# Mutating a minibinder against a KaiC-like domain

The target was a KaiC-like domain-containing protein from Thermococcaceae.

Target sequence: MLMEISEVIGKEKISVLVEYTSDDIIGPTLFAMLNKIRETYREDALIIITDFLDTLPICRYHAELIGVRTEVIDKSAIIKVGGKINSGNVLYKIPISSYPVYKTLYEETLEKVLESVDTHRGFFVNVQIGIENLMNIFEKKELIEQIHDIGEYIVTKNKDIRDLVFINVESLRNTSIEVLSLLRTIFPVVVKLMNNGRSFVVEKSVLPSLRGSVGTIW

The site centered on a loop and helix bearing the nonpolar target residues Pro95, Pro100, Val101 and Leu105, with charged residues such as Lys103, Glu108 and Glu145 nearby. The binder was a helical miniprotein of 68 residues.

Starting binder: MRSSERIREFLRRVYEHIDAVFEIGISGREVARKLARYLGDATPEELEELIREMERIEREYLRRKRRR

A model of the two together, with the target as the first chain:
């Protein structure tokens, strides 16, 4: 079944894990997906992006090299976590610190972003790119705690938030199979990139209509 | 690590990033409250210390901001 990424995130309150490897060319993939979401939902969706350790600026550079438009992030709301390169509409910057301090700052910052927008805008697409770079900094017990906190967030978040979380599963240094299993368990939809990021398959879905679906991205 | 050691580590890390922490608009009391949930066996006195010290760090931030 052929599907667009905008249909994969079509369910209210959905959270999607997008798994990729270092062989995938993620920059064009990210921006093609963001462009499709903007095209489909227009003003109904506000895109929020969390940029871990300059992953977003690198993705932008790669997308531009092959002609994929990147202006969508100039009208998004961007939270930077670490890094030094500002790209797009950066609203807040959070330093990398221990997990408890990072979590405190991130939760407050996300809340402020959500409060700052007009409630008449429909829903939010919460995009995270490069989170594995942060996970690789934490001790294993803090990493397990982070994953459980993500699970709690997925269950308890407002119904007008949809998540699209990109993760390079090969970059998770020292990650045990338990961590990967927990991540896949807490997300109701898991997508894997194929063909160097040019297409995707829905590997796991609690929604029958999405199971086994494939899509072309760029 | 014991609660008192964790309190000192929290204070050190927040102070190390004093501008980044308080420029987002969070109060010292709120920072302390959110961090307190990571303390497993903290006494009421230790929790009050965390709050007091975070408010002191916030006042330092505000003082530095006024000087600029």
């Amino acid at each position: 079944m052929l599907m667009e990424i905008s249909e994969v995130i079509g369910k209210e309150k959905i959270s999607v894990l997008v798994e990729y490897t270092s062989d995938d060319i993620i920059g064009p993939t990210l921006f093609a997906m963001l462009n499709k979401i903007r095209e489909t939902y227009r003003e109904d969706a506000l895109i929020i992006i969390t940029d871990f350790l300059d992953t977003l600026p690198i993705c932008r550079y790669h997308a531009e090299l092959i002609g994929v438009r990147t202006e969508v992030i100039d009208k998004s709301a961007i939270i930077k976590v670490g890094g030094k390169i500002n790209s797009g509409n950066v609203l807040y910057k959070i330093p990398i610190s221990s997990y408890p301090v990072y979590k405190t700052l991130y939760e407050e910052t996300l809340e402020k972003v959500l409060e700052s927008v007009d409630t008449h805008r429909g829903f939010f697409v919460n995009v995270q790119i490069g989170i594995e770079n942060l996970m690789n900094i934490f001790e294993k017990k803090e990493l397990i705690e982070q994953i459980h906190d993500i699970g709690e967030y997925i269950v308890t978040k407002n119904k007008d938030i949809r998540d699209l979380v990109f993760i390079n599963v090969e970059s998770l240094r020292n990650t045990s199979i338990e961590v990967l299993s927990l991540l896949r368990t807490i997300f109701p939809v898991v997508v894997k990139l194929m063909n160097n990021g040019r297409s995707f398959v829905v590997e796991k879905s609690v929604l029958p209509s999405l199971r086994g679906s494939v899509g072309t991205i760029w | 690590m014991r609660s008192s050691e964790r309190i000192r580590e929290f204070l050190r890390r927040v102070y190390e990033h004093i501008d980044a922490v308080f420029e987002i608009g969070i109060s010292g009391r709120e920072v302390a409250r959110k961090l307190a949930r990571y303390l497993g066996d903290a006494t009421p006195e230790e929790l009050e210390e965390l709050i007091r010290e975070m408010e002191r760090i916030e006042r330092e931030y505000l003082r530095r901001k006024r000087r600029r």

Each step tested one mutation against the reference, meaning the best design so far. All structures and outcomes were computed, with designs judged at the predicted interface, and none was measured.

## Step 1: V21I

For V21I, the model expected binding to fall. Val21, in the binder's first helix, rested against target Leu105, whereas the isoleucine variant could not be placed with confidence. Isoleucine adds only one carbon, so space here may have been tight. Valine stayed.

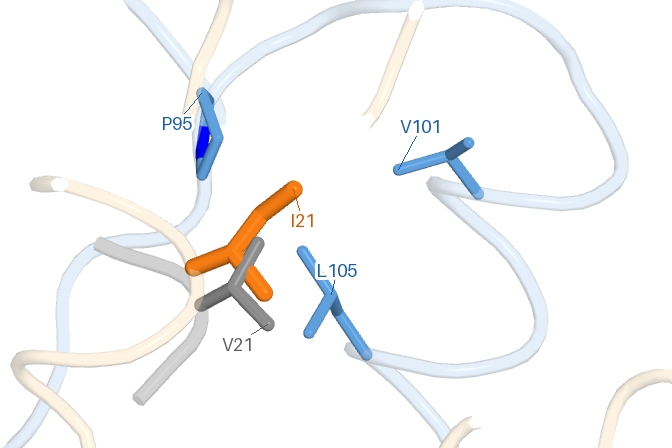
V21I, with the old side chain in gray, the new one in orange, and target Pro95, Val101 and Leu105 in blue. Dashes in these pictures mark polar contacts in a single prediction; a bond that most other predictions lack is treated as absent in the text.

## Step 2: Y38E

After Y38E, the binder was predicted to bind more loosely. Tyr38, in its second helix, had lain against target Pro100 and Glu145, and the variant had no reliable pose. Glutamate probably gave up the ring's packing while bringing negative charge toward an acidic patch. Tyrosine was retained.

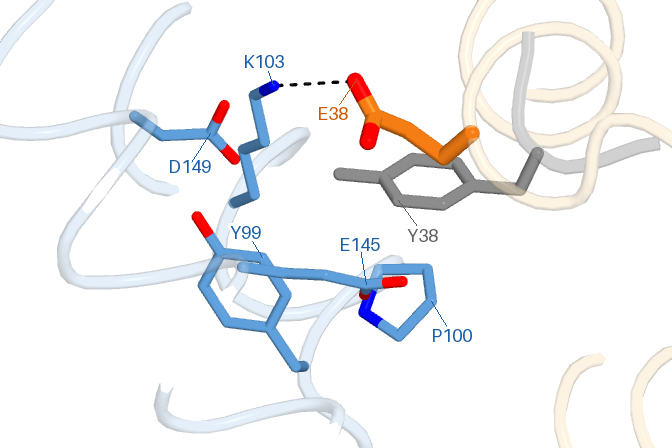
Y38E beside target Tyr99, Pro100, Lys103, Glu145 and Asp149.

## Step 3: A20L

In the A20L variant, predicted recognition of the target was poorer. Ala20 in binder helix 1 had touched target Pro95. With leucine the binding mode was uncertain, so crowding of a close approach was only a plausible explanation. The reference was unchanged.

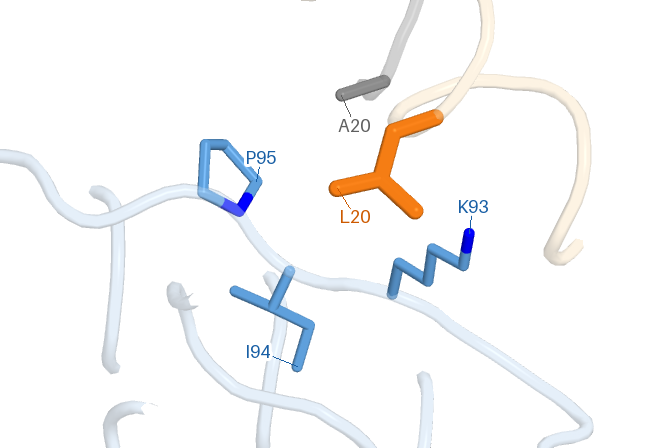
A20L near target Lys93, Ile94 and Pro95.

## Step 4: G25S

For G25S, the model expected weaker binding. Gly25, in a binder loop, only grazed target Lys112, and no dependable complex emerged with serine. So slight a contact did not explain the result, though the loop may have needed a backbone shape that glycine adopts more easily. Glycine stayed.

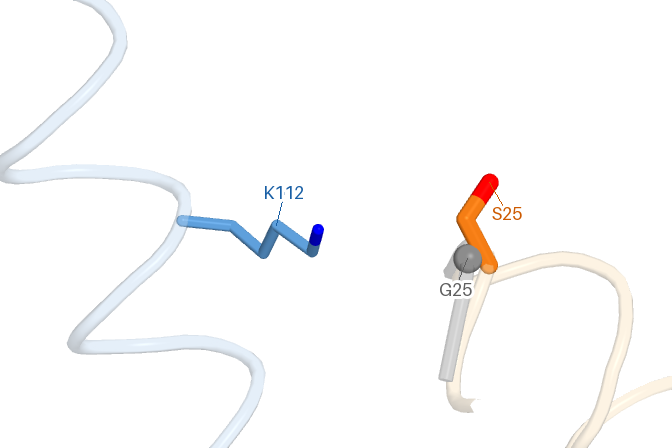
G25S next to target Lys112.

## Step 5: H17F

After H17F, the binder was expected to hold the target less tightly. His17 in binder helix 1 had leaned on target Pro95, but the variant's placement was unclear. Phenylalanine is larger and lacks histidine's polar nitrogens, and either difference could have mattered beside the target loop. The starting design remained the reference.

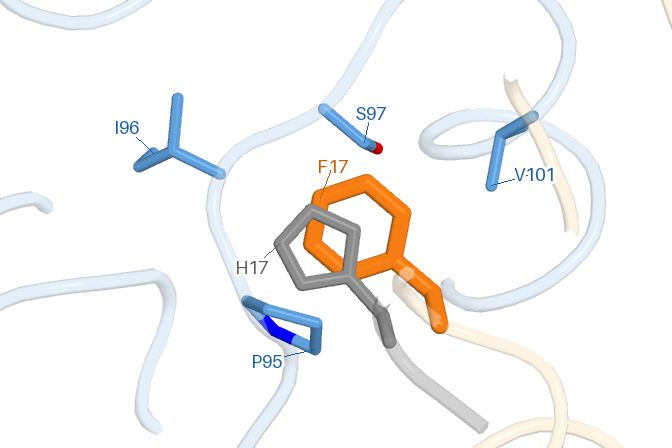
H17F with target Pro95, Ile96, Ser97 and Val101.

## Step 6: R13A

In the R13A variant, predicted recognition was far better. Arg13 in binder helix 1 had pressed against target Ser98, while alanine only brushed Ser97 and Val101.

The gains appeared elsewhere. Binder Arg6 formed a salt bridge with target Glu145, binder Arg37 formed one with target Asp149, and binder Tyr38 exchanged its packing against target Glu145 for Tyr99. Removing a long side chain apparently let the helices settle more favorably. R13A was carried forward.

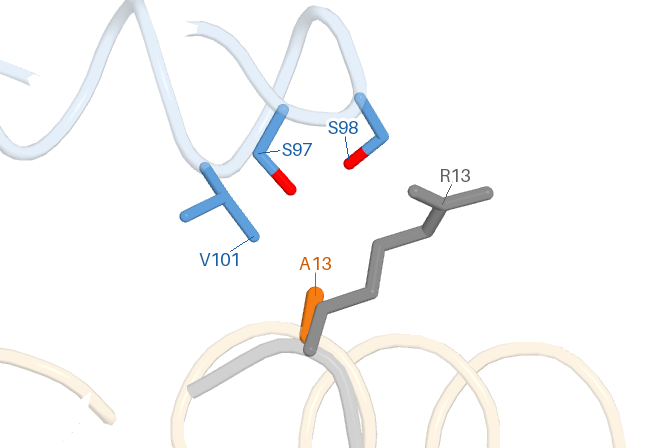
R13A facing target Ser97, Ser98 and Val101.

## Step 7: Y38W

For Y38W, the model expected binding to fall sharply. In the new reference, binder Tyr38 contacted target Tyr99 and Pro100 and hydrogen-bonded to Asp149. Tryptophan kept only Pro100, and salt bridges from binder Arg6 to target Glu145 and binder Arg37 to target Glu107 disappeared. The bulkier ring, lacking a hydroxyl, seemed to disturb its neighbors as well. It was discarded.

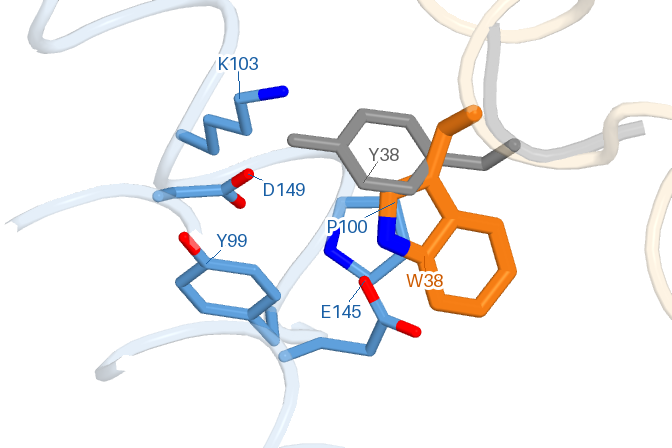
Y38W among target Tyr99, Pro100, Lys103, Glu145 and Asp149.

## Step 8: I24S

After I24S, the binder was predicted to bind much more loosely. Ile24, at the end of binder helix 1, had covered target Leu105 and Glu108, but serine reached only Glu108. Binder Tyr38 regained target Glu145, yet the same two salt bridges broke as with Y38W, and binder Arg37 came near the like-charged target Lys103. Losing nonpolar bulk at one end may have shifted the whole interface. Isoleucine stayed.

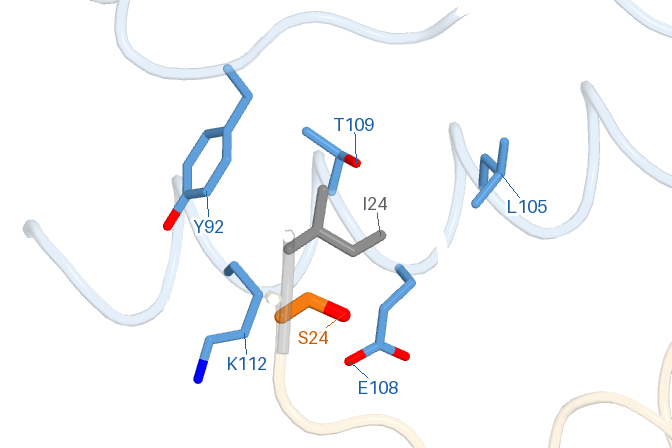
I24S near target Tyr92, Leu105, Glu108 and Lys112.

## Step 9: I24Y

In the I24Y variant, modelled recognition was far poorer. Binder Ile24's contacts with target Leu105 and Glu108 gave way to an uncertain pose. Taken with serine, this suggested a need for a medium-sized aliphatic group, which a large ring could not replace. The reference still carried only R13A.

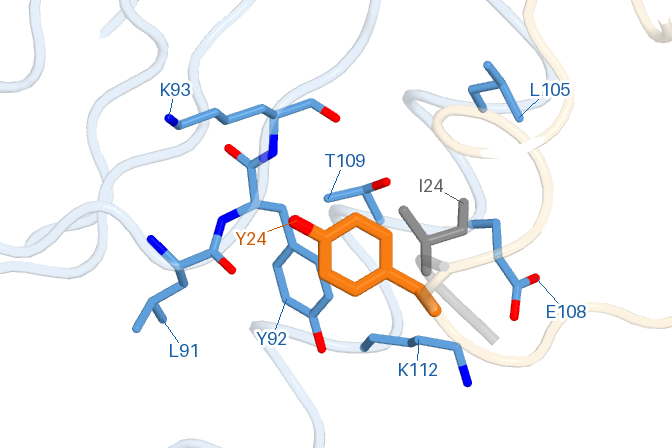
I24Y laid onto the reference pose, with target Tyr92, Leu105, Glu108 and Lys112.

## Step 10: R6N

For R6N, the model expected a large drop in binding. Arg6 in binder helix 1 had paired with target Glu145, while the short, neutral asparagine found no lasting partner. Binder Arg37 and Tyr38 also lost their bonds to target Asp149, and Tyr38 left target Tyr99. Arginine's reach and charge probably steadied this cluster, and it was retained.

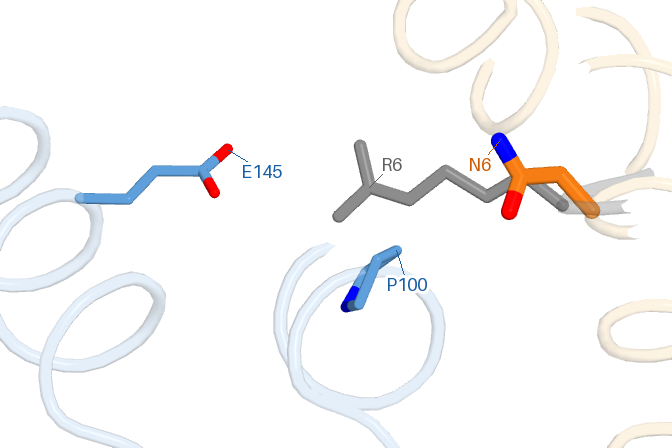
R6N with target Pro100 and Glu145.

## Step 11: F10M

After F10M, the binder was predicted to bind more tightly. Both side chains, in binder helix 1, sat against target Pro100. With methionine, binder Arg6 added a salt bridge to target Glu142, binder Ala13 settled onto target Val101, and binder Tyr38 met target Glu145, although binder Ile24 lost target Leu105. A flexible nonpolar chain may have accommodated the proline better than a rigid ring. F10M joined R13A in the reference.

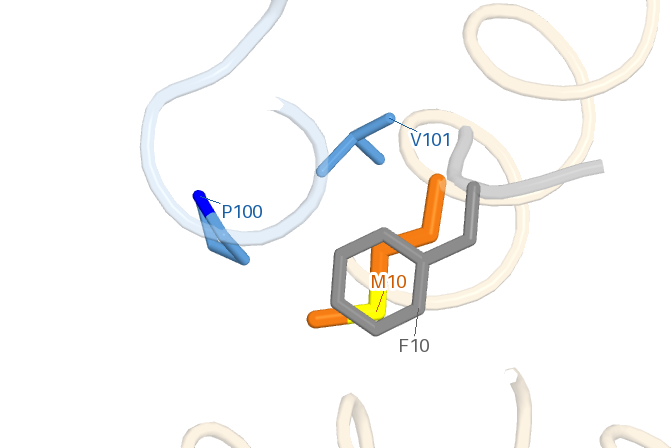
F10M beside target Pro100 and Val101.

## Step 12: V14F

In the V14F variant, predicted recognition was much poorer. Val14 in binder helix 1 had nestled against target Val101, and the variant gave no trustworthy placement. Phenylalanine was presumably too large for this closely fitted spot, so valine stayed.

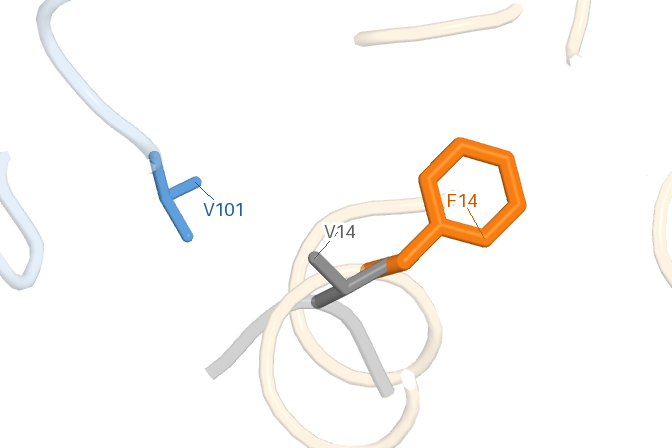
V14F opposite target Val101.

## Step 13: I24E

For I24E, the model expected binding to fall steeply. Binder Ile24 now lay against target Glu108, with a backbone hydrogen bond to target Lys112. The glutamate variant could not be positioned reliably. Repulsion from Glu108 may have contributed, but loss of isoleucine's nonpolar shape better fitted all three substitutions here. The mutation was dropped.

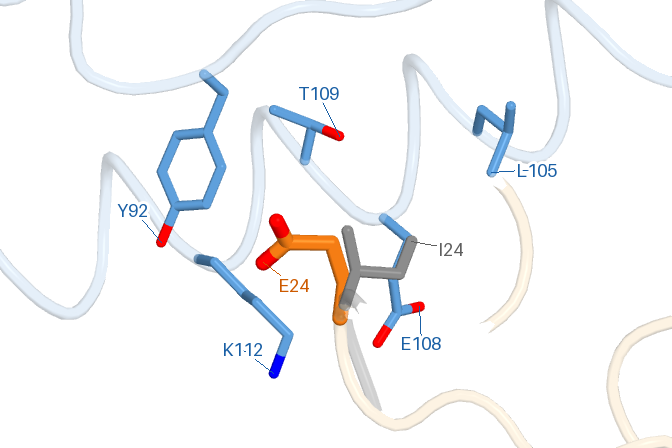
I24E laid onto the reference pose, with target Tyr92, Leu105, Glu108 and Lys112.

## Step 14: L47I

After L47I, the binder was expected to grip the target more firmly. Neither residue, in binder helix 3, made a stable target contact. However, binder Lys34 gained packing and a salt bridge with target Glu108, while binder Glu30 came near that same negative charge. Altered packing within the binder might have nudged helix 2, but the contacts did not establish a cause. L47I was kept.

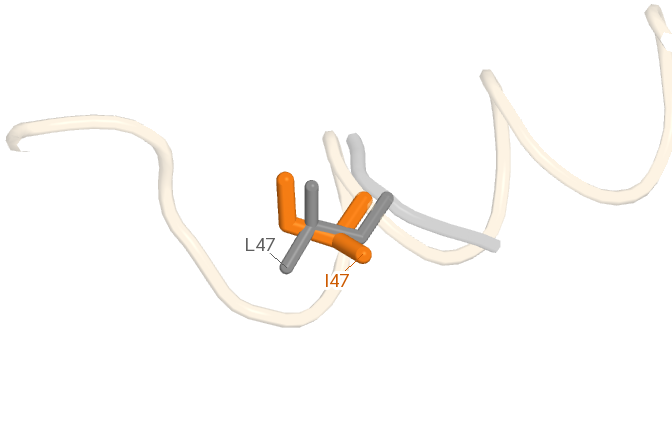
L47I, with no target residue close enough to be drawn.

## Step 15: Y38R

In the Y38R variant, computed recognition was far poorer. Binder Tyr38 had fitted against target Tyr99, Pro100, Glu145 and Asp149, hydrogen-bonding to the last. Arginine touched target Pro100 and Lys103 and formed salt bridges with Glu145 and Asp149.

Elsewhere, binder Arg6 moved away from the like-charged target Lys141 but lost its bridge to Glu142, and binder Lys34 lost its bridge to target Glu107. The new charge pairs apparently could not make up for these losses and the tyrosine's fit. Tyrosine stayed.

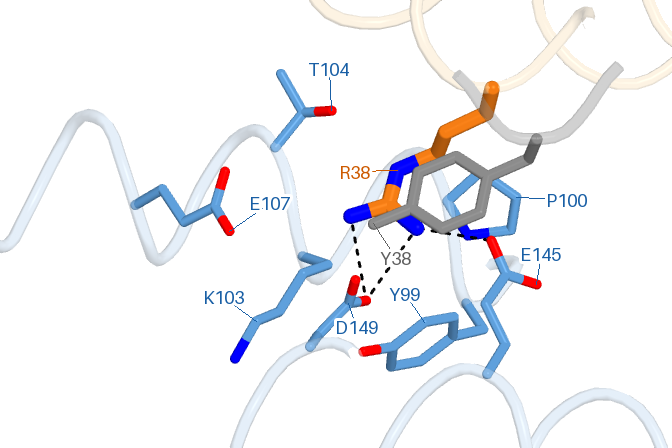
Y38R among target Tyr99, Pro100, Lys103, Glu145 and Asp149.

## The design with F10M, R13A and L47I

The best design carried these three mutations, and its predicted binding was far better than the start's, with a confidently modelled interface.

Final binder: MRSSERIREMLRAVYEHIDAVFEIGISGREVARKLARYLGDATPEEIEELIREMERIEREYLRRKRRR

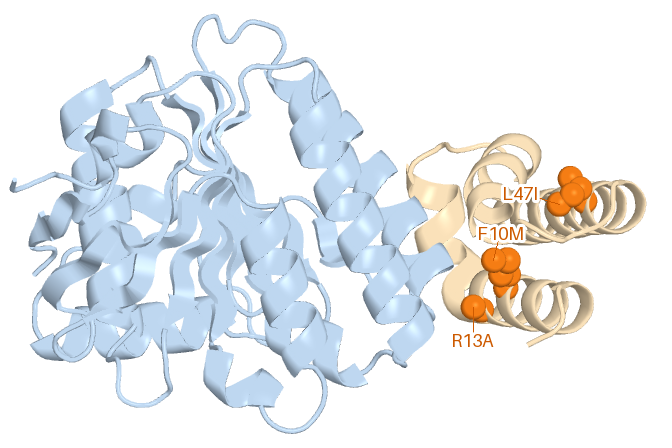
The final complex, with the target in pale blue, the binder in pale orange and the side chains that differ from the start as orange spheres.

## What this target wanted from a binder

The predictions favored a closely fitted, mostly nonpolar center. Binder Met10 and Leu35 covered target Pro100, while binder Ala13, Val14 and Leu35 met target Val101. Binder His17 and Ala20 flanked target Pro95, binder Val21 met target Leu105, and binder Ile24 and Ile26 lay against target Glu108, with glycine preferred between them.

Around that center, the predictions favored long, positive binder side chains facing target acids: Arg6 with Glu142 and Glu145, Lys34 with Glu107 and Glu108, and Arg37 with Glu152. Binder position 38 did best with tyrosine, which combined ring packing with a hydrogen bond to target Asp149. Away from the interface, isoleucine was preferred to leucine at binder position 47.

The changes to avoid, by these predictions, were extra bulk at binder positions 13, 14, 20 and 21, phenylalanine at 10 or 17, and loss of the arginine at 6. Small polar, aromatic or acidic residues at 24 also fared poorly, as did replacing Tyr38, even with a residue whose charge complemented the target.